Biochemist: The target is a DUF6922 domain-containing protein from Cytophagales: MMLKLRRPLFWDIKESDIEKVIAESPEWVIPRVFDYGTLADIREVINLYGEEKTKEMLSRNKMKPLVRSMAYLFLQFDPEKRYAS

The starting nanobody, numbered sequentially, is: QVQLQESGGGLVQAGGSLRLSCAASGSIDDGYPVGWYRQAPGKQRELVAHSLFRRYTDYADSVKGRFTISRDNAKNTVYLQMNSLKPEDTAVYYCNAKEPLYGGGSEDYWGQGTQVTVSS

Backbone model:
Amino acid sequence: MMLKLRRPLFWDIKESDIEKVIAESPEWVIPRVFDYGTLADIREVINLYGEEKTKEMLSRNKMKPLVRSMAYLFLQFDPEKRYAS
Amino acid sequence: QVQLQESGGGLVQAGGSLRLSCAASGSIDDGYPVGWYRQAPGKQRELVAHSLFRRYTDYADSVKGRFTISRDNAKNTVYLQMNSLKPEDTAVYYCNAKEPLYGGGSEDYWGQGTQVTVSS
């Protein structure tokens, strides 16, 4: 099975579990990538799960400030209305 | 700048139980990973238990079914319940927190350790 996301994003996951976590736990993976990933990592996670799933997963919990900024930047997604135009 | 304080170690007979606590202070975010490691004399420090989120908990094979990690986020405290203790569990137990870095990876923080001694 091919890893679709960079291993450094999973510093606290046993290497043999990373593929399973990516497949089964997008609700944890997506916010982590938005918070600690590079811009390329964020594009890759959106490509991996799709825009709608990514928005859904990000909306489940209050977003940290950086996650909120990245969601707005990449997805035009601002559910807490922090970036009123 | 994270500070970790372990407590709850001591001497216990084989078959007994102990509960270790790790209180975190400083700039640690609520919910970022805190785990337990141990080091016996003359051996390398090894992972005992690490819980990251609801569906991801990693235990050393030698402690599965006997030890349980749990978390009280309101107190910023992680617990290790140790049941059915064996002399082989004798070690210094350390609390560890992994502070995330931008772009991946982490910086490790360690507590001072608490001695657990299991007599036969």

Structural biologist: Every structure and binding effect discussed here is computed rather than measured.

Biochemist: Does the binder lose affinity with P33T, F53Y and S106Y together?

Structural biologist: No, it gains predicted affinity and becomes the running best. The pose shifts. Where F53 lay against target S25 and W28, Y53 meets W28, P31 and R32, hydrogen-bonding to the R32 backbone. Binder residue 33 moves from target D12 to W11, and Y106 offers W11 a ring in place of serine. This design alone cannot apportion the credit.

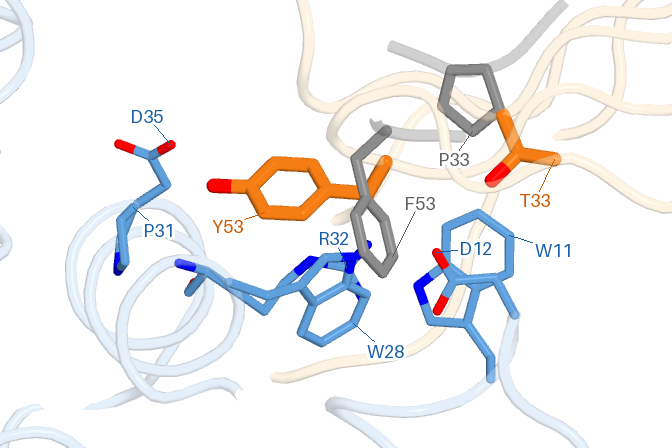
F53Y and P33T near target W11, D12, W28 and R32, with old side chains gray, new ones orange and target residues blue. The close-ups each come from a single predicted structure, whose polar contacts are dashed; a bond that most other predictions lack is treated as absent in the text.

Biochemist: Is Y53L a gain, a loss or neutral for binding?

Structural biologist: A predicted loss. Tyrosine reaches target W28, P31 and R32, whereas leucine only rests against W28, without either hydrogen bond. New contacts elsewhere, including one from the binder's G31 backbone to target R32, apparently fail to replace the ring and its hydroxyl.

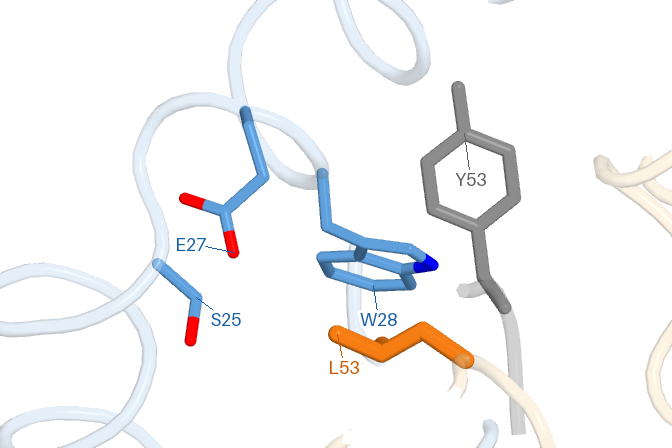
Y53L beside target S25, E27 and W28, with the old binder overlaid on the new pose.

Biochemist: Will the target be bound less tightly after P100L?

Structural biologist: Yes, far less tightly in the prediction. Leucine keeps proline's contacts with target W11 and Y36 and adds R32, but binder Y53 loses its hold on R32. Proline restricts the backbone, so it may set a CDR3 shape that leucine cannot maintain.

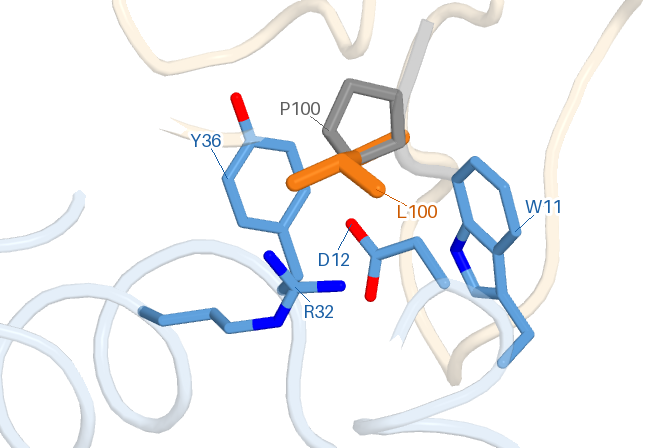
P100L among target W11, D12, R32 and Y36.

Biochemist: Is binding preserved, improved or reduced following Y53L, G104K and G105L?

Structural biologist: Predicted binding is greatly reduced, and no reliable pose emerges. In the running best, G104 lies near target P8, L9 and Y36, while the G105 backbone hydrogen-bonds to P8 and W11. Y53L is already unfavorable alone, and I cannot separate the effects of the glycine replacements.

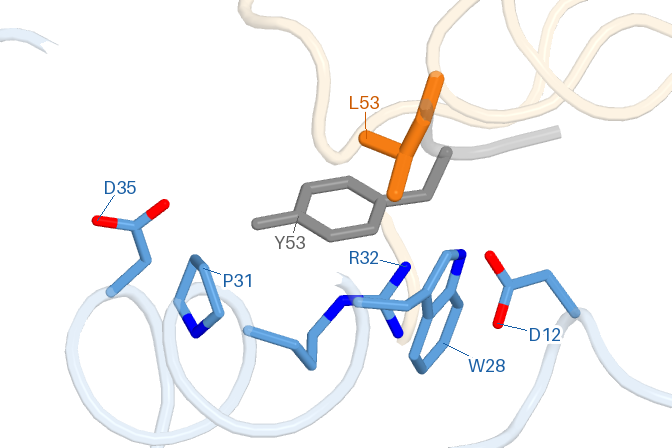
Y53L overlaid on the earlier pose, near target W28, P31 and R32.

Biochemist: Are L52A, L101I and Y102N bad news for binding?

Structural biologist: Yes, binding is expected to weaken. Binder Y102 rests on target G37 and T38, whereas asparagine only grazes D35, Y36 and L66. Binder A52 contacts target D12, and residue 101 stays marginal beside target Y36. The missing ring is a plausible cause, though binder Y53 also lets go of target R32.

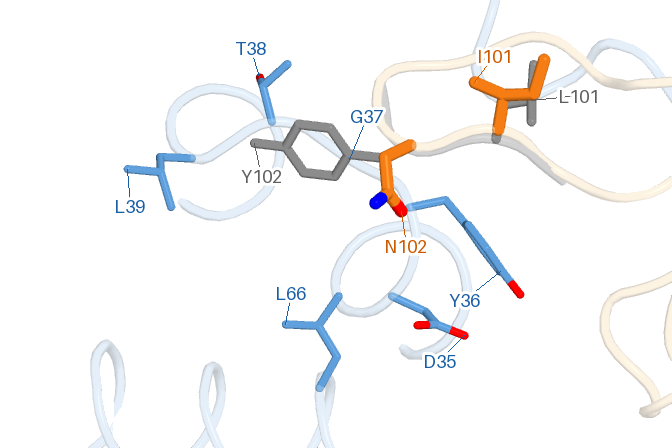
Y102N and L101I near target D35, Y36, G37 and T38.

Biochemist: Do Y53P, Y102H and G104A strengthen binding?

Structural biologist: No, modelled binding gets much weaker. Of tyrosine's contacts, P53 keeps only the backbone hydrogen bond to target W28, and H102 gives up the packing on target G37 and T38. Binder A104 meets target P8, but G105 loses its backbone bond to that residue. Any of these could contribute.

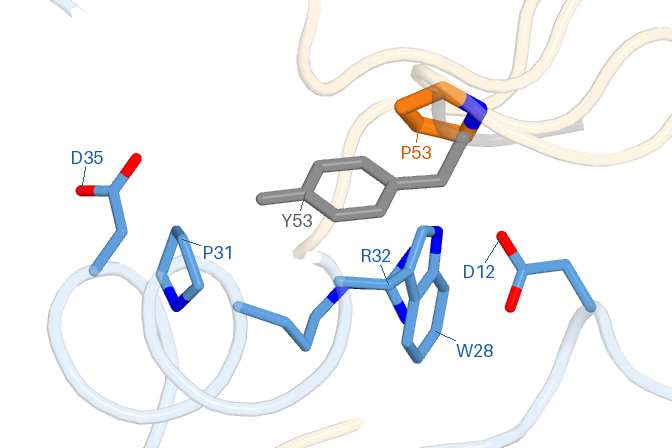
Y53P beside target W28, P31 and R32.

Biochemist: Does the design with T33P, L52I and Y53F lose affinity?

Structural biologist: Yes, a large loss is predicted, with no trustworthy placement of the binder. It restores the starting residues at 33 and 53, removing the threonine against target W11 and the hydroxyl available to target R32, and changes a leucine that only skims target D12. There are no new contacts to interpret.

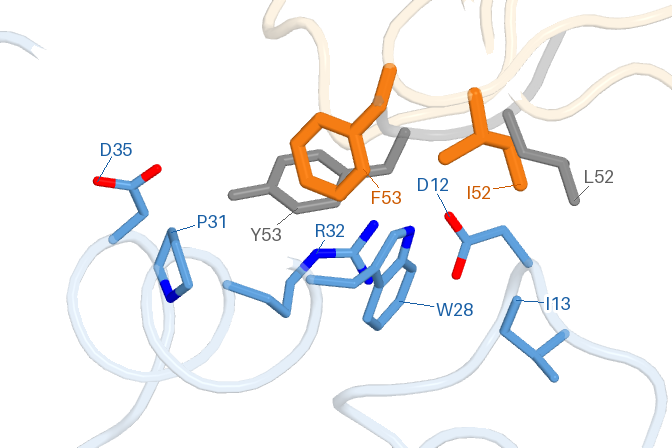
Y53F and L52I overlaid on the earlier pose, near target D12, I13, W28 and R32.

Biochemist: How would you label G105M: gain, loss or neutral?

Structural biologist: A computed gain, and it joins the running best. Glycine's backbone bonds to target P8 and W11 disappear, and methionine only brushes W11. Elsewhere, binder T33 gains target D12 and binder L52 gains target I13 and W28, while Y53 leaves target R32. The benefit may come from this resettling, since methionine's own contacts don't explain it.

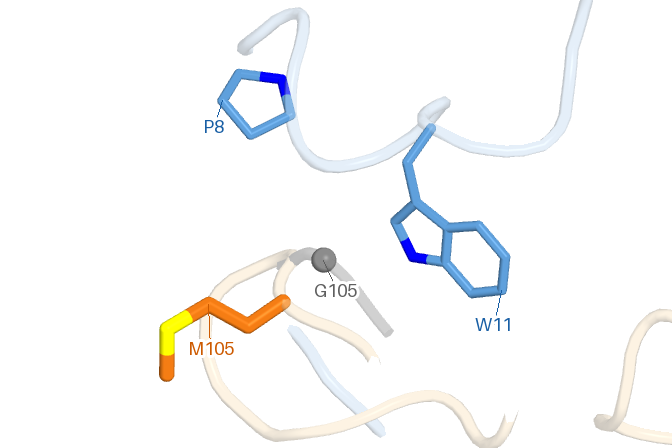
G105M beside target P8 and W11.

Biochemist: Will the target be held less tightly after H50N?

Structural biologist: No, about equally tightly by prediction, so the running best keeps H50. Histidine hydrogen-bonds to the backbone of target D12, while the shorter asparagine finds no lasting contact. That bond seems to contribute little here.

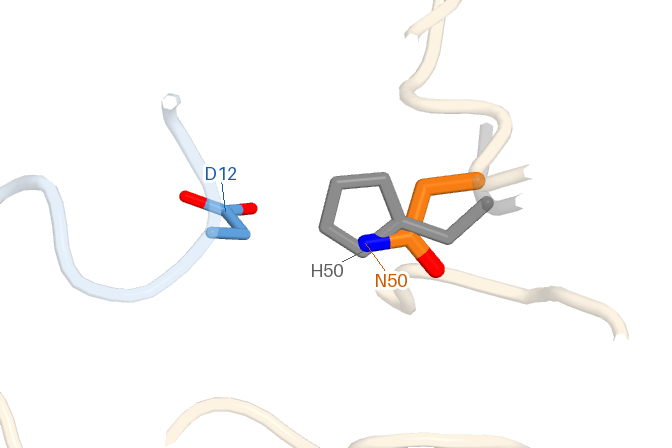
H50N beside target D12.

Biochemist: Following Y56N, is binding preserved, improved or reduced?

Structural biologist: Sharply reduced in the prediction, which yields no dependable pose. Binder Y56 lies against target I13 and D17 and hydrogen-bonds to D17 and the K14 backbone. Asparagine can form hydrogen bonds too, but probably lacks the reach and surface to cover this patch.

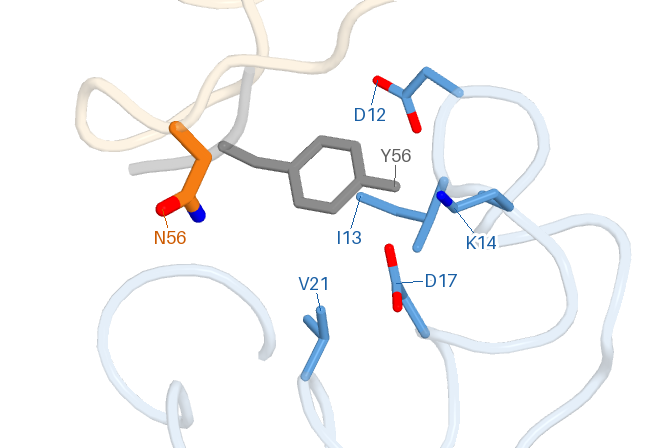
Y56N overlaid on the earlier pose, near target I13, K14, D17 and V21.

Biochemist: Is L52V bad news for the binder?

Structural biologist: No, it's good news for predicted binding, and the running best takes it on. Valine touches the same target residues as leucine: D12, I13 and W28. Next door, binder Y53 gains packing and a hydrogen bond with target S25, and binder K64 no longer sits near the like-charged target K14. The shorter side chain may let CDR2 seat more comfortably.

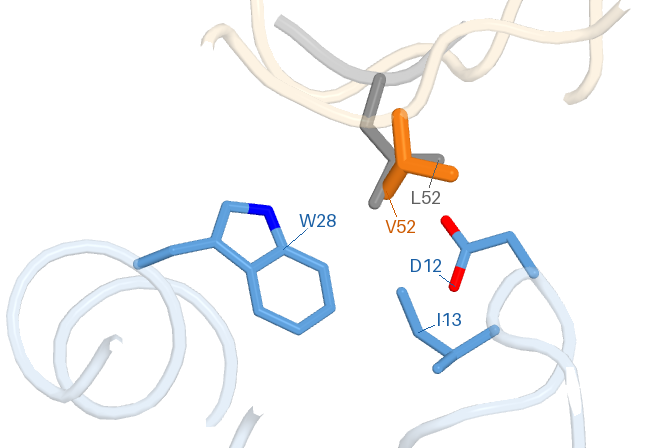
L52V among target D12, I13 and W28.

Biochemist: Does Y106S strengthen binding?

Structural biologist: No, computed binding gets far weaker, and the binder's position becomes uncertain. Y106 lies against target W11, and serine offers much less surface to an indole ring. Serine does touch W11 in the starting design, so the extent of the contact may be what matters.

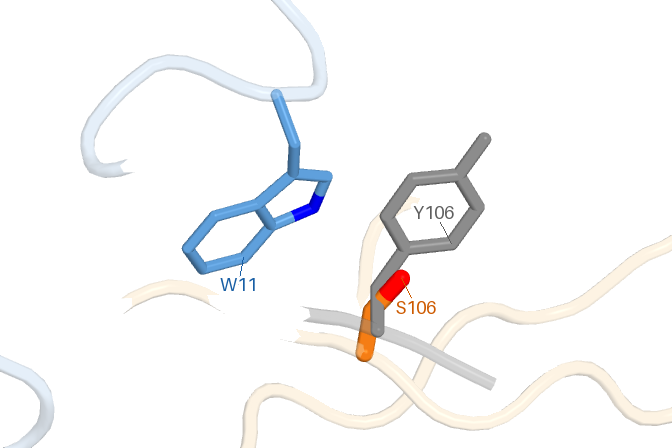
Y106S beside target W11.

Biochemist: Does the G104D design lose affinity?

Structural biologist: Yes, much of its predicted affinity. Glycine sits lightly beside target R6, P8, L9, W11 and Y36. Aspartate forms a salt bridge with R6 and presses on P8, yet over in CDR2, Y53 loses target S25 and R55 loses its bond to the target E24 backbone. A side chain here may pull the binder out of register, outweighing an attractive charge pair.

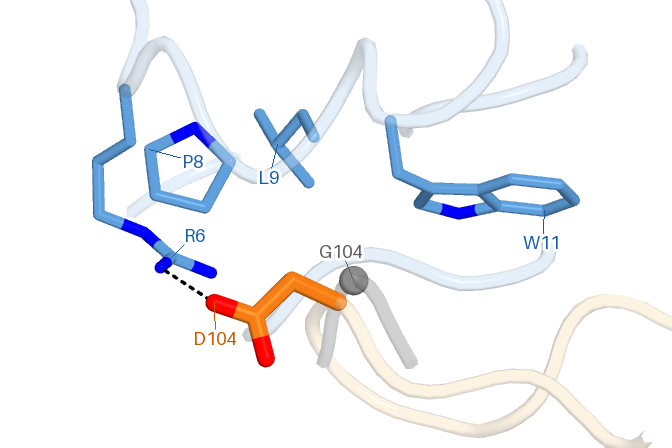
G104D near target R6, P8, L9 and W11.

Biochemist: Do D29S, L101H and G104K amount to a gain, a loss or no change?

Structural biologist: A large predicted loss. None of the new side chains keeps a stable contact. The salt bridge from binder D29 to target K64 goes, as do the backbone bonds from binder G103 to target R6 and Y36. Lysine might be repelled by R6, but its effect isn't isolated.

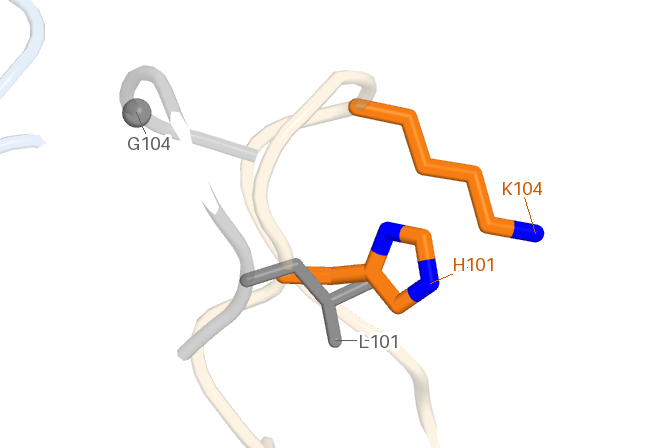
G104K and L101H, with the old binder overlaid on the new pose.

Biochemist: Will Y102Q loosen the hold on the target?

Structural biologist: Yes, the modelled hold is far looser. Tyrosine rests on target T38, whereas glutamine contacts Y36 and hydrogen-bonds to the D35 backbone. The new bond apparently cannot substitute for tyrosine's broad ring, which also fits the designs containing asparagine or histidine here.

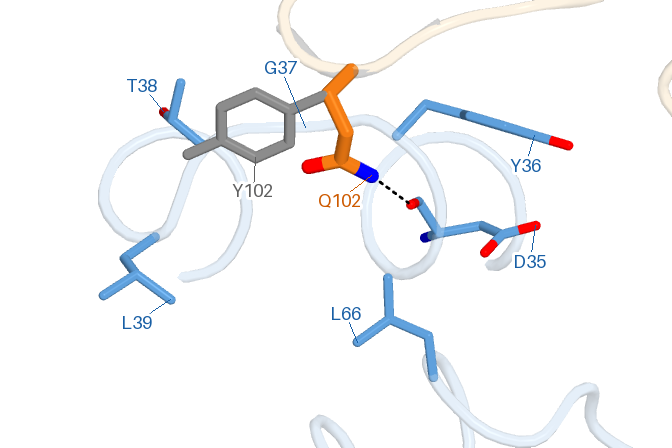
Y102Q near target D35, Y36, G37 and T38.

Biochemist: Do T33P, Y53F and Y106S preserve, improve or reduce binding?

Structural biologist: They greatly reduce predicted binding. These starting residues keep the same packing partners on the target: W11 and D12 for P33, V21, S25 and W28 for F53, and W11 for S106. However, binder T33 and H50 lose their hydrogen bonds to target D12, and residue 53 loses its bond to target S25. Those bonds and the larger ring at 106 may all count.

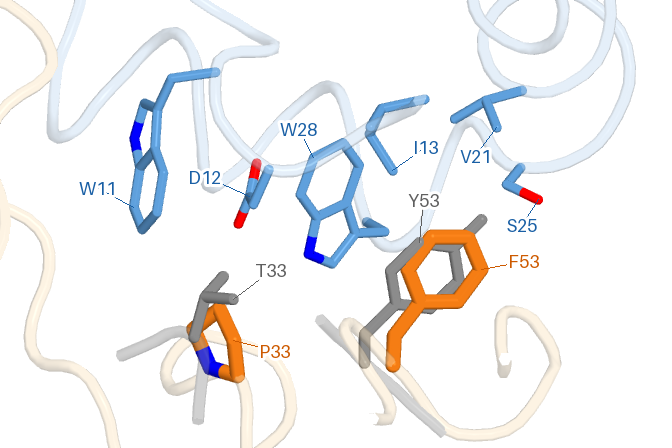
Y53F and T33P near target W11, D12, S25 and W28.

Biochemist: Does D58F make binding stronger?

Structural biologist: No, it is predicted to get weaker. Aspartate forms a salt bridge with target K14, while phenylalanine finds no consistent partner, and binder Y56 slips off target V21. Losing the complementary charge is the likeliest reason.

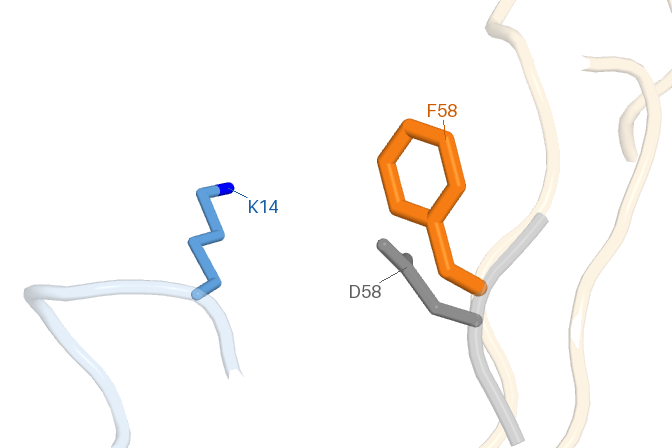
D58F beside target K14.

Biochemist: Which design is best overall?

Structural biologist: The one carrying P33T, L52V, F53Y, G105M and S106Y. Its predicted binding is far better than the starting nanobody's, and its interface is modelled with confidence. Its sequence is: QVQLQESGGGLVQAGGSLRLSCAASGSIDDGYTVGWYRQAPGKQRELVAHSVYRRYTDYADSVKGRFTISRDNAKNTVYLQMNSLKPEDTAVYYCNAKEPLYGGMYEDYWGQGTQVTVSS

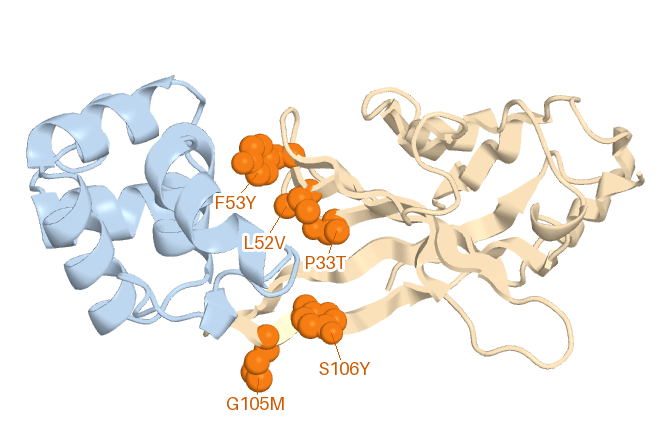
The whole final complex, with the target pale blue, the binder pale orange and side chains that differ from the start as orange spheres.

Biochemist: What does this target want from a binder?

Structural biologist: The predictions favor surrounding target W11 with binder T33, K98, P100 and Y106, with threonine also hydrogen-bonding to target D12. In CDR2 they favor tyrosines that both pack and hydrogen-bond: Y53 against target V21, S25 and W28, and Y56 against target I13, K14 and D17. A compact valine suits binder position 52, and an acid suits 58, opposite target K14. Binder D29 similarly pairs with target K64, though it never changes alone.

In CDR3 they favor proline at 100, tyrosine at 102 and glycine at 104, next to the backbone bonds from G103 to target R6 and Y36. Methionine is preferred to glycine at 105, probably for indirect reasons. They disfavor shrinking the interface tyrosines, swapping P100 for leucine or adding a side chain at 104, even when the replacement offers a new hydrogen bond or salt bridge.